Client: What chemical problem does this site on the C2H2-type domain-containing protein pose?

Consultant: It mixes greasy helical side chains with acids, bases and hydroxyls, so a binder must cover nonpolar surface while accommodating nearby charges. All structures and binding effects here are computed and await experimental testing.

Client: The target is: MKKVFCNLFGHHFSISKKVTQHIKEYKCIHCGKQVTTDVNGNLSTLTSELKDINATLEDIYQRRHRAEQQVA

The starting antibody Fv is: VH: EVQLQQSGAELVKAGASVKLSCPASGLYFYVELMHWVKQRPEQGLEWIGRIILANGKTKFDPKFQGKATITADTSSNTAYLQLSSLTSEDTAVYYCAREVRYLDEYWGQGTTLTVSS VL: DIQMTQSSSSFSVSLGDRVTITCKATEDIDKALAWYQQKPGSAPRLLISGASNLDTGVPSRFSGSGSGKDYTLSITSLQTEDVATYYCQQYLKDVLTFGGGTKLEIK

In silico complex, binder last:
Amino acid sequence: MKKVFCNLFGHHFSISKKVTQHIKEYKCIHCGKQVTTDVNGNLSTLTSELKDINATLEDIYQRRHRAEQQVA
Amino acid sequence: EVQLQQSGAELVKAGASVKLSCPASGLYFYVELMHWVKQRPEQGLEWIGRIILANGKTKFDPKFQGKATITADTSSNTAYLQLSSLTSEDTAVYYCAREVRYLDEYWGQGTTLTVSS
Amino acid sequence: DIQMTQSSSSFSVSLGDRVTITCKATEDIDKALAWYQQKPGSAPRLLISGASNLDTGVPSRFSGSGSGKDYTLSITSLQTEDVATYYCQQYLKDVLTFGGGTKLEIK
């Protein structure tokens, strides 16, 4: 695994999911570490609970944004 | 600063079941979870499980599967912890903790359950 | 499941002391670590999440640090209201677990 590389050179995160406009999930392209946007706008570990929360939040926001787009 | 008003103390016979309650906020725009935590007299904290109020999805510590059931009623904005086949090991204070992710966490005052033989 | 160990069950402390409480996980929890304060007869209060992020309204004399499996809670200039039991909690995986607690007692 590439964990040793990330310990030496830091992580290179790319977006793996856009949950909302401001909340995203990321995955390190080298070691696969997953992180998400926290309440302060920083990146924190993507825990199992946060995955469930983000999935629920994404569903809520997608339903709202579909309705707004249809009105436009 | 906000403390959840949990249901009152219970004295229940061994072998019976009990259902404890805790108010939920009903905030529709945020993902809300209710956690349940057990604390036996003079002991530490044990996480039992939690429910996501928007969709009813639960997770439990394996130690409590078969013992604990967590439900919620969206019409009354109330979450429940049901404990079955009570024994003296179930004598404890049971806390609920309401979590609104990306905002705040609020705890209840605790409900004391005493299981008598 | 991930087990959390707080090696000291109690400390005797004096007002004004710097106090350090430790917590060790059985596997790397990647800073998915919270600290709670509990006073007798009261519910736990969240102090720190993410190993080092103070919750709103928590005095700045509290701080958290650590990574991997090893974490600490520090209190600078201990006050009377800080006498309590302190629990760590990991929240990385589906099952959340608390440490056994560390009780602070005044000498």

Numbering is sequential along each chain. H: and L: mark the antibody's heavy and light chains, and unprefixed residues are the target's. What does serine in place of H:Glu99, in CDR-H3, do?

Consultant: It is expected to help. The glutamate sits near Glu49, and serine makes no steady contact, so relief of repulsion is the likely gain. Although H:Lys57 loses its salt bridge to Asp52, this variant becomes the template for further substitutions.

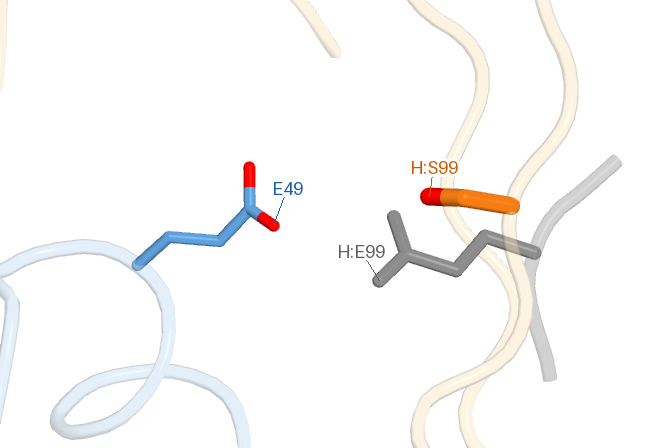
Serine in place of H:Glu99 near Glu49, with the old side chain gray, the new orange and the target blue. In every panel, a dashed line is a polar contact in that particular model; only those that persist from model to model count as bonds in the text.

Client: And phenylalanine in place of H:Arg101 in CDR-H3, with histidine in place of L:Asp30 in CDR-L1?

Consultant: The pair is computed to be strongly unfavorable, leaving no reliable pose. The arginine hydrogen-bonds to Asn54 and the Thr37 backbone, while the aspartate pairs with Lys33 and bonds to Thr45. Either loss could be responsible.

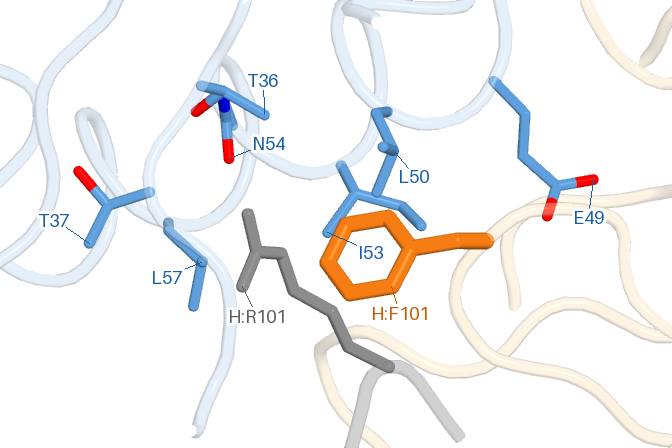
Phenylalanine in place of H:Arg101, overlaid on the template's pose near Thr37, Ile53 and Asn54.

Client: What about threonine in place of L:Leu92, in CDR-L3?

Consultant: It underperforms in silico, and its placement is uncertain. Leucine bonds to Ser48 backbone to backbone, which threonine could also do, so that contact alone does not explain the decline.

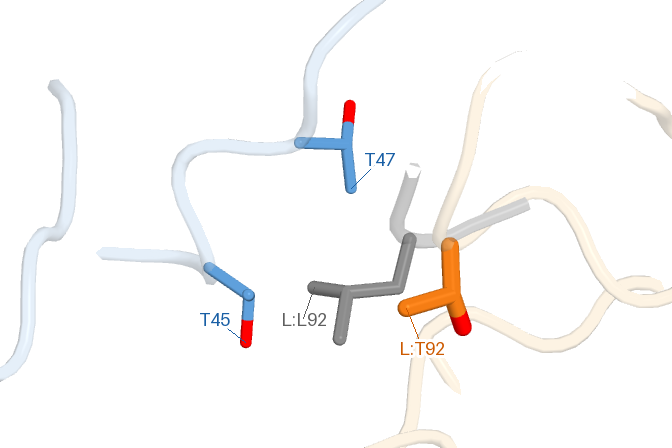
Threonine in place of L:Leu92 near Thr45 and Thr47.

Client: Glutamate in place of H:Leu33, in CDR-H1?

Consultant: This is predicted to be very harmful, with no dependable binding mode. Leucine rests against Glu49 and Ile53, so glutamate probably trades nonpolar packing for repulsion.

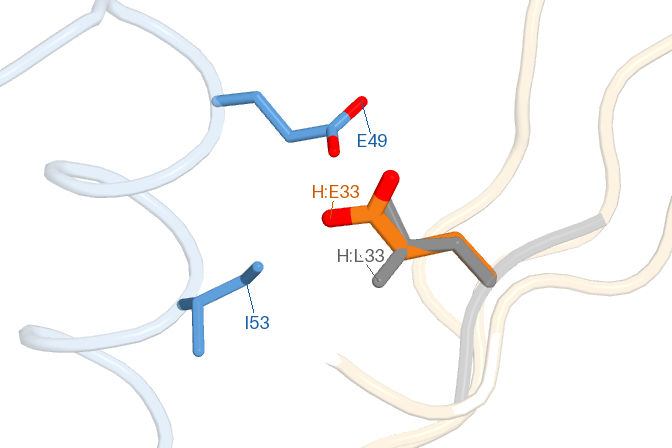
Glutamate in place of H:Leu33, overlaid on the template's pose near Glu49 and Ile53.

Client: Suppose we put lysine in place of H:Arg101 and, in CDR-L3, phenylalanine in place of L:Tyr91 and glutamate in place of L:Leu92?

Consultant: That variant is predicted to bind far more weakly, and no pose is trustworthy. Lysine keeps the charge but lacks arginine's broad hydrogen-bonding head. With the tyrosine against Thr47 and the leucine at Ser48 also changed, the cause is unresolved.

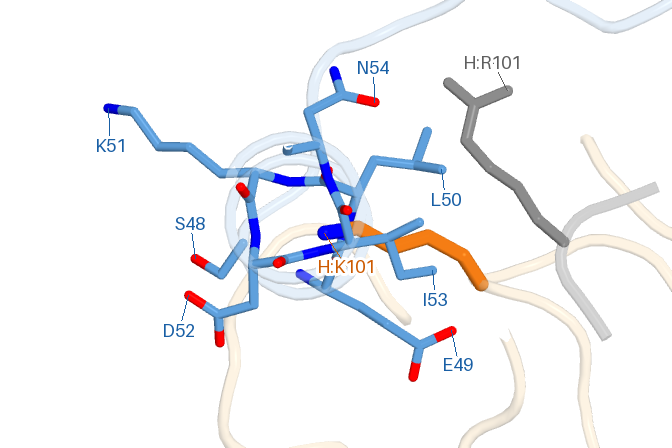
Lysine in place of H:Arg101, overlaid on the template's pose near Leu50, Ile53 and Asn54.

Client: How about isoleucine in place of H:Tyr30 in CDR-H1, and asparagine in place of H:Val100 in CDR-H3?

Consultant: Together they outperform the template in silico and are carried forward. Neither original residue holds a steady contact. Now isoleucine meets Ile60, asparagine grazes Ile53, and H:Arg101 reaches Ile23. Added nonpolar packing may explain the gain, though neither substitution is tested alone.

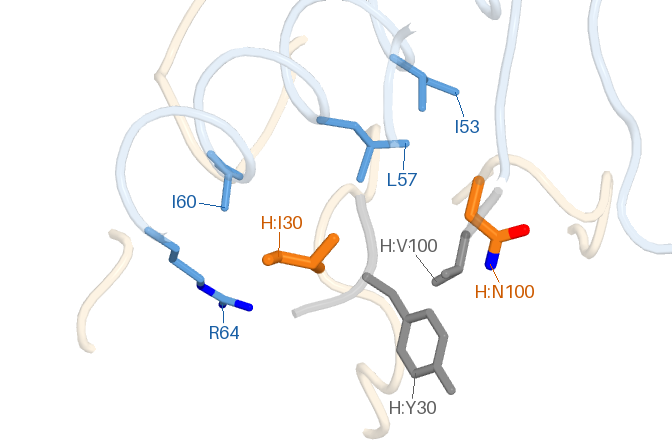
Isoleucine in place of H:Tyr30 and asparagine in place of H:Val100, near Ile53 and Ile60.

Client: Asparagine in place of H:Arg101?

Consultant: It is expected to hurt. The shorter side chain still touches Ile53 but loses Ile23 and the hydrogen bonds to Thr37 and Asn54, suggesting that arginine's reach matters.

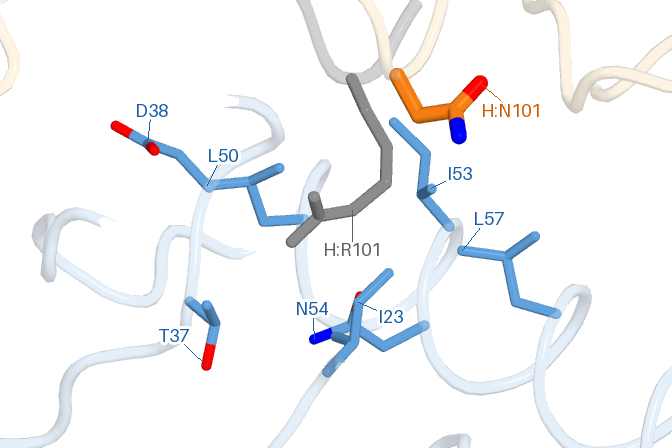
Asparagine in place of H:Arg101 near Ile23, Thr37, Ile53 and Asn54.

Client: What of phenylalanine in place of both H:Leu33 and L:Leu92, with lysine in place of H:Arg101?

Consultant: The combination is computed to be highly unfavorable and yields no credible pose. Rings might crowd the leucines' sites by Glu49, Ile53 and Ser48, or lysine might miss arginine's bonds. These effects cannot be separated.

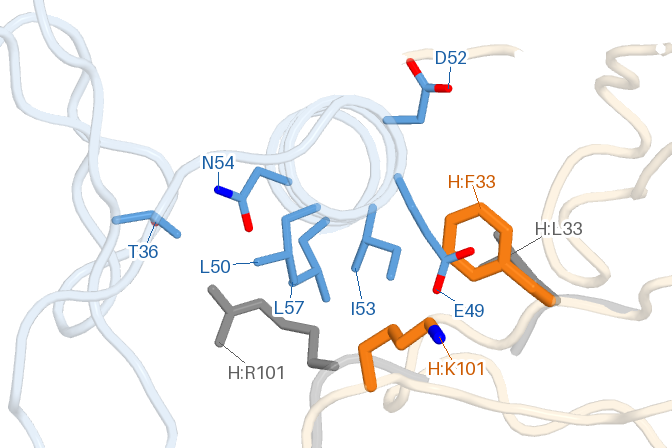
Lysine in place of H:Arg101 and phenylalanine in place of H:Leu33, overlaid on the template's pose near Glu49, Ile53 and Asn54.

Client: Valine in place of L:Leu96, in CDR-L3?

Consultant: This variant is predicted to bind more tightly and becomes the template. Neither residue steadily touches the target, so the effect is presumably indirect. H:Arg50 gains contacts with Ser48 and Glu49, and L:Asp94 no longer sits close to the like-charged Asp52.

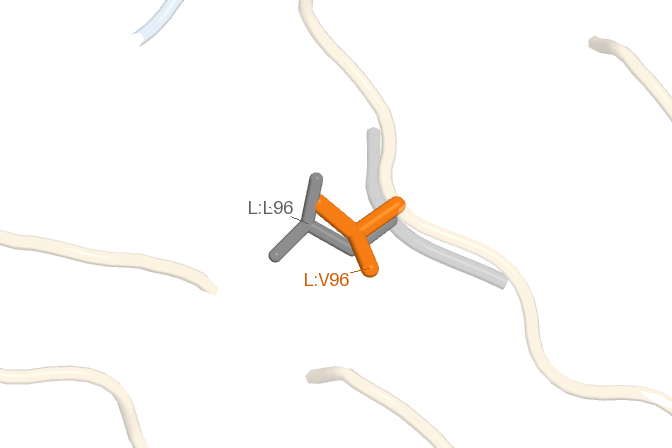
Valine in place of L:Leu96, with no target residue close enough to draw.

Client: What about valine in place of H:Ala54 in CDR-H2, glutamine in place of L:Ala32 in CDR-L1, and proline in place of L:Val95 in CDR-L3?

Consultant: The set is predicted to be helpful, and the template takes all three. Where alanine only brushes Thr47, glutamine lies against it and hydrogen-bonds to Thr45. The new valine skims Thr56 and Ile60. Proline makes no steady contact but may stiffen its loop, where L:Asp94 gains a backbone bond to Ser48 and nears Asp52 again. Some heavy-chain hydrogen bonds disappear, including H:Arg101's to Asn54, and the credit cannot be divided.

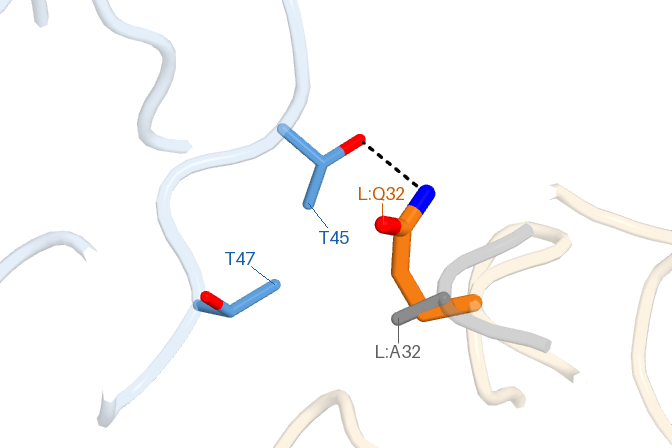
Glutamine in place of L:Ala32 beside Thr45 and Thr47.

Client: Threonine in place of H:Ser99?

Consultant: It is predicted to be harmless but no better, so serine stays. By now the serine hydrogen-bonds to Glu49, and threonine's hydroxyl does the same.

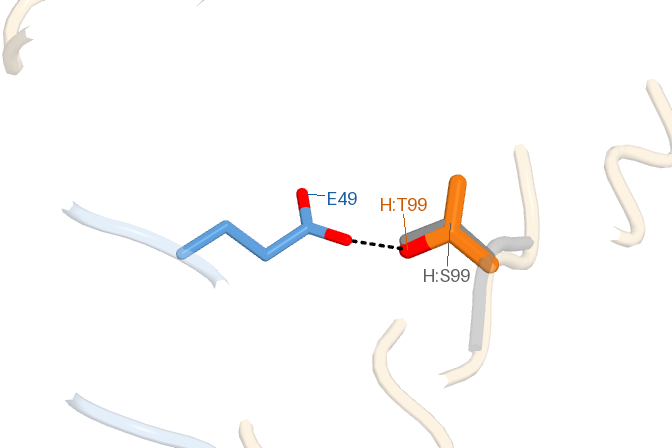
Threonine in place of H:Ser99 beside Glu49.

Client: Lysine in place of L:Asp30, with asparagine in place of L:Leu92?

Consultant: These are expected to hurt badly, and no convincing pose emerges. Lysine would put a positive charge where aspartate pairs with Lys33, plausibly causing repulsion, but the change at the Ser48 contact could contribute too.

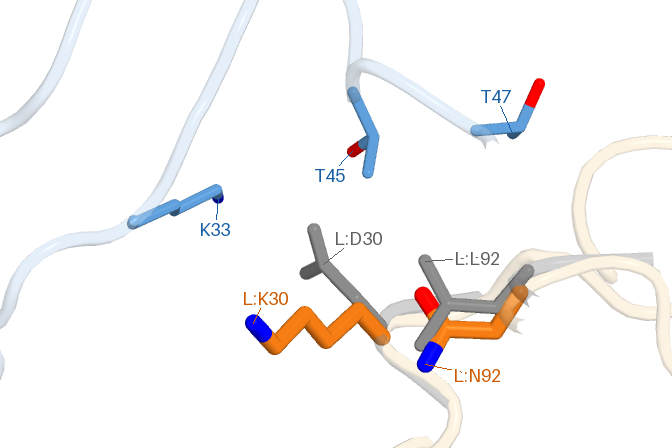
Lysine in place of L:Asp30 and asparagine in place of L:Leu92, overlaid on the template's pose near Lys33, Thr45 and Thr47.

Client: And threonine in place of H:Ile30, leucine in place of H:Lys57 in CDR-H2, and aspartate in place of H:Tyr102 in CDR-H3?

Consultant: That variant underperforms severely in silico. Threonine loses Ile60, while leucine gains a contact with Asp52. Aspartate still touches Val39, but a charge probably suits that greasy neighbor less than a ring does. The Lys3 salt bridge from L:Asp28 also goes, so no single cause is established.

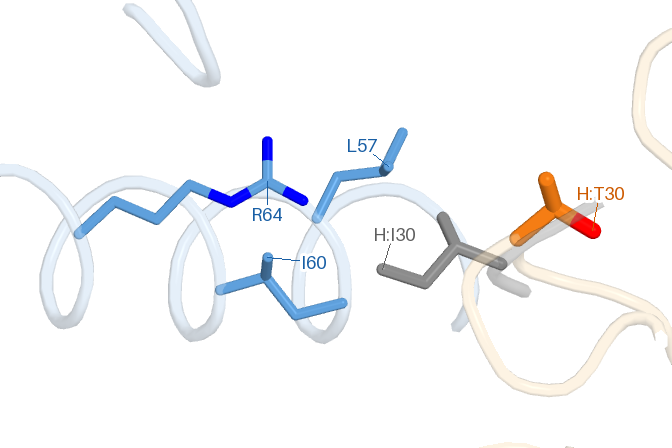
Threonine in place of H:Ile30 near Leu57, Ile60 and Arg64.

Client: Tyrosine in place of L:Asp94, in CDR-L3?

Consultant: The computed effect is neutral, so aspartate remains. Tyrosine keeps the Ser48 backbone bond and replaces the charge conflict with a hydrogen bond to Asp52. H:Arg50 loses its packing against Glu49, perhaps offsetting that.

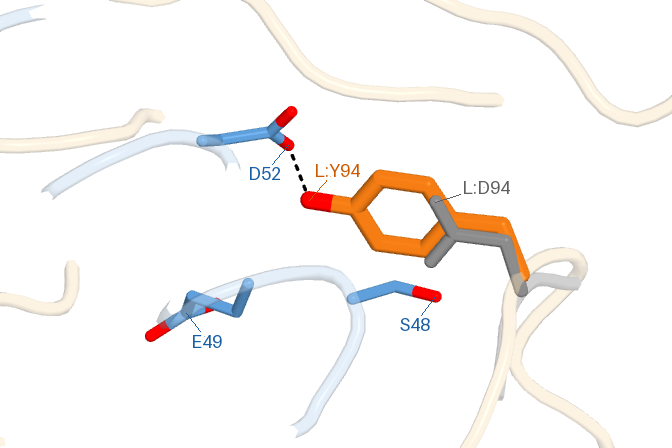
Tyrosine in place of L:Asp94 near Ser48, Glu49 and Asp52.

Client: Aspartate in place of H:Tyr102, with alanine in place of L:Gln32?

Consultant: Much weaker binding is predicted. Alanine gives up the Thr45 bond and scarcely reaches Thr47, aspartate again meets Val39, and H:Ile30 loses Ile60. Both variants carrying this aspartate fare poorly, which casts suspicion on it without isolating it.

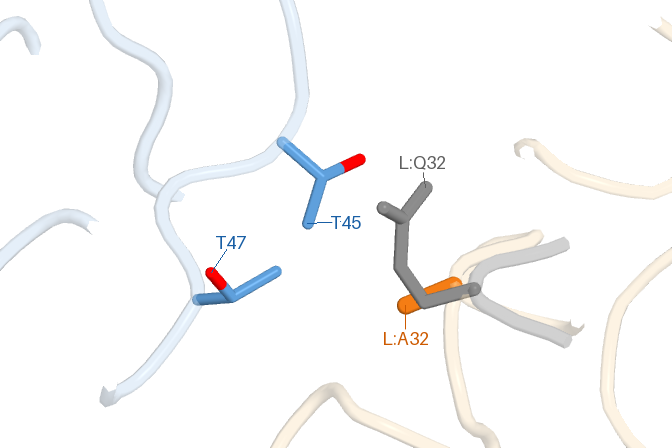
Alanine in place of L:Gln32 near Thr45 and Thr47.

Client: Which design comes out best overall?

Consultant: The current template, predicted to bind far more tightly than the start, with a confidently modelled interface. It carries H:Ile30, H:Val54, H:Ser99, H:Asn100, L:Gln32, L:Pro95 and L:Val96.

Its sequence is: VH: EVQLQQSGAELVKAGASVKLSCPASGLYFIVELMHWVKQRPEQGLEWIGRIILVNGKTKFDPKFQGKATITADTSSNTAYLQLSSLTSEDTAVYYCARSNRYLDEYWGQGTTLTVSS VL: DIQMTQSSSSFSVSLGDRVTITCKATEDIDKQLAWYQQKPGSAPRLLISGASNLDTGVPSRFSGSGSGKDYTLSITSLQTEDVATYYCQQYLKDPVTFGGGTKLEIK

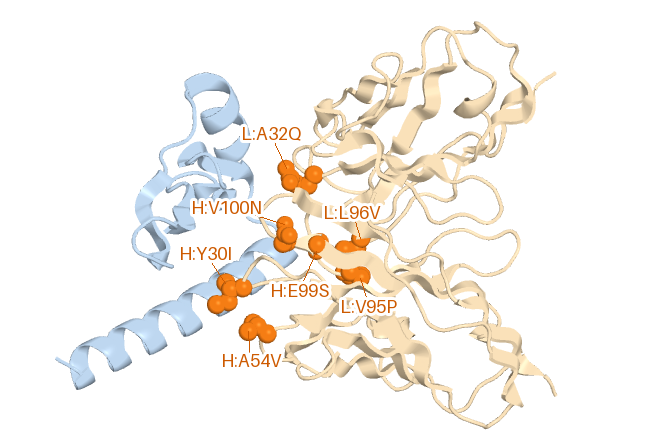
The final complex, with the target pale blue, the binder pale orange and changed side chains as orange spheres.

Client: So what does this target want from a binder?

Consultant: The predictions favor aliphatic side chains at H:Ile30, H:Val31 and H:Leu33 along the helical face bearing Ile53, Leu57 and Ile60. They favor a small hydroxyl at H:Ser99 beside Glu49, the long H:Arg101 reaching Thr37, and leucine over threonine at L:Leu92.

In the modelled interface, H:Arg50 and H:Lys59 pair with Asp52, and L:Asp28 and L:Asp30 with Lys3 and Lys33. Glutamine at L:Gln32 and the ring of H:Tyr102 look worth keeping, though that evidence comes from combined substitutions. Avoid acids facing Glu49 and shortening H:Arg101 to asparagine, and be wary of charge against Val39 or a base facing Lys33.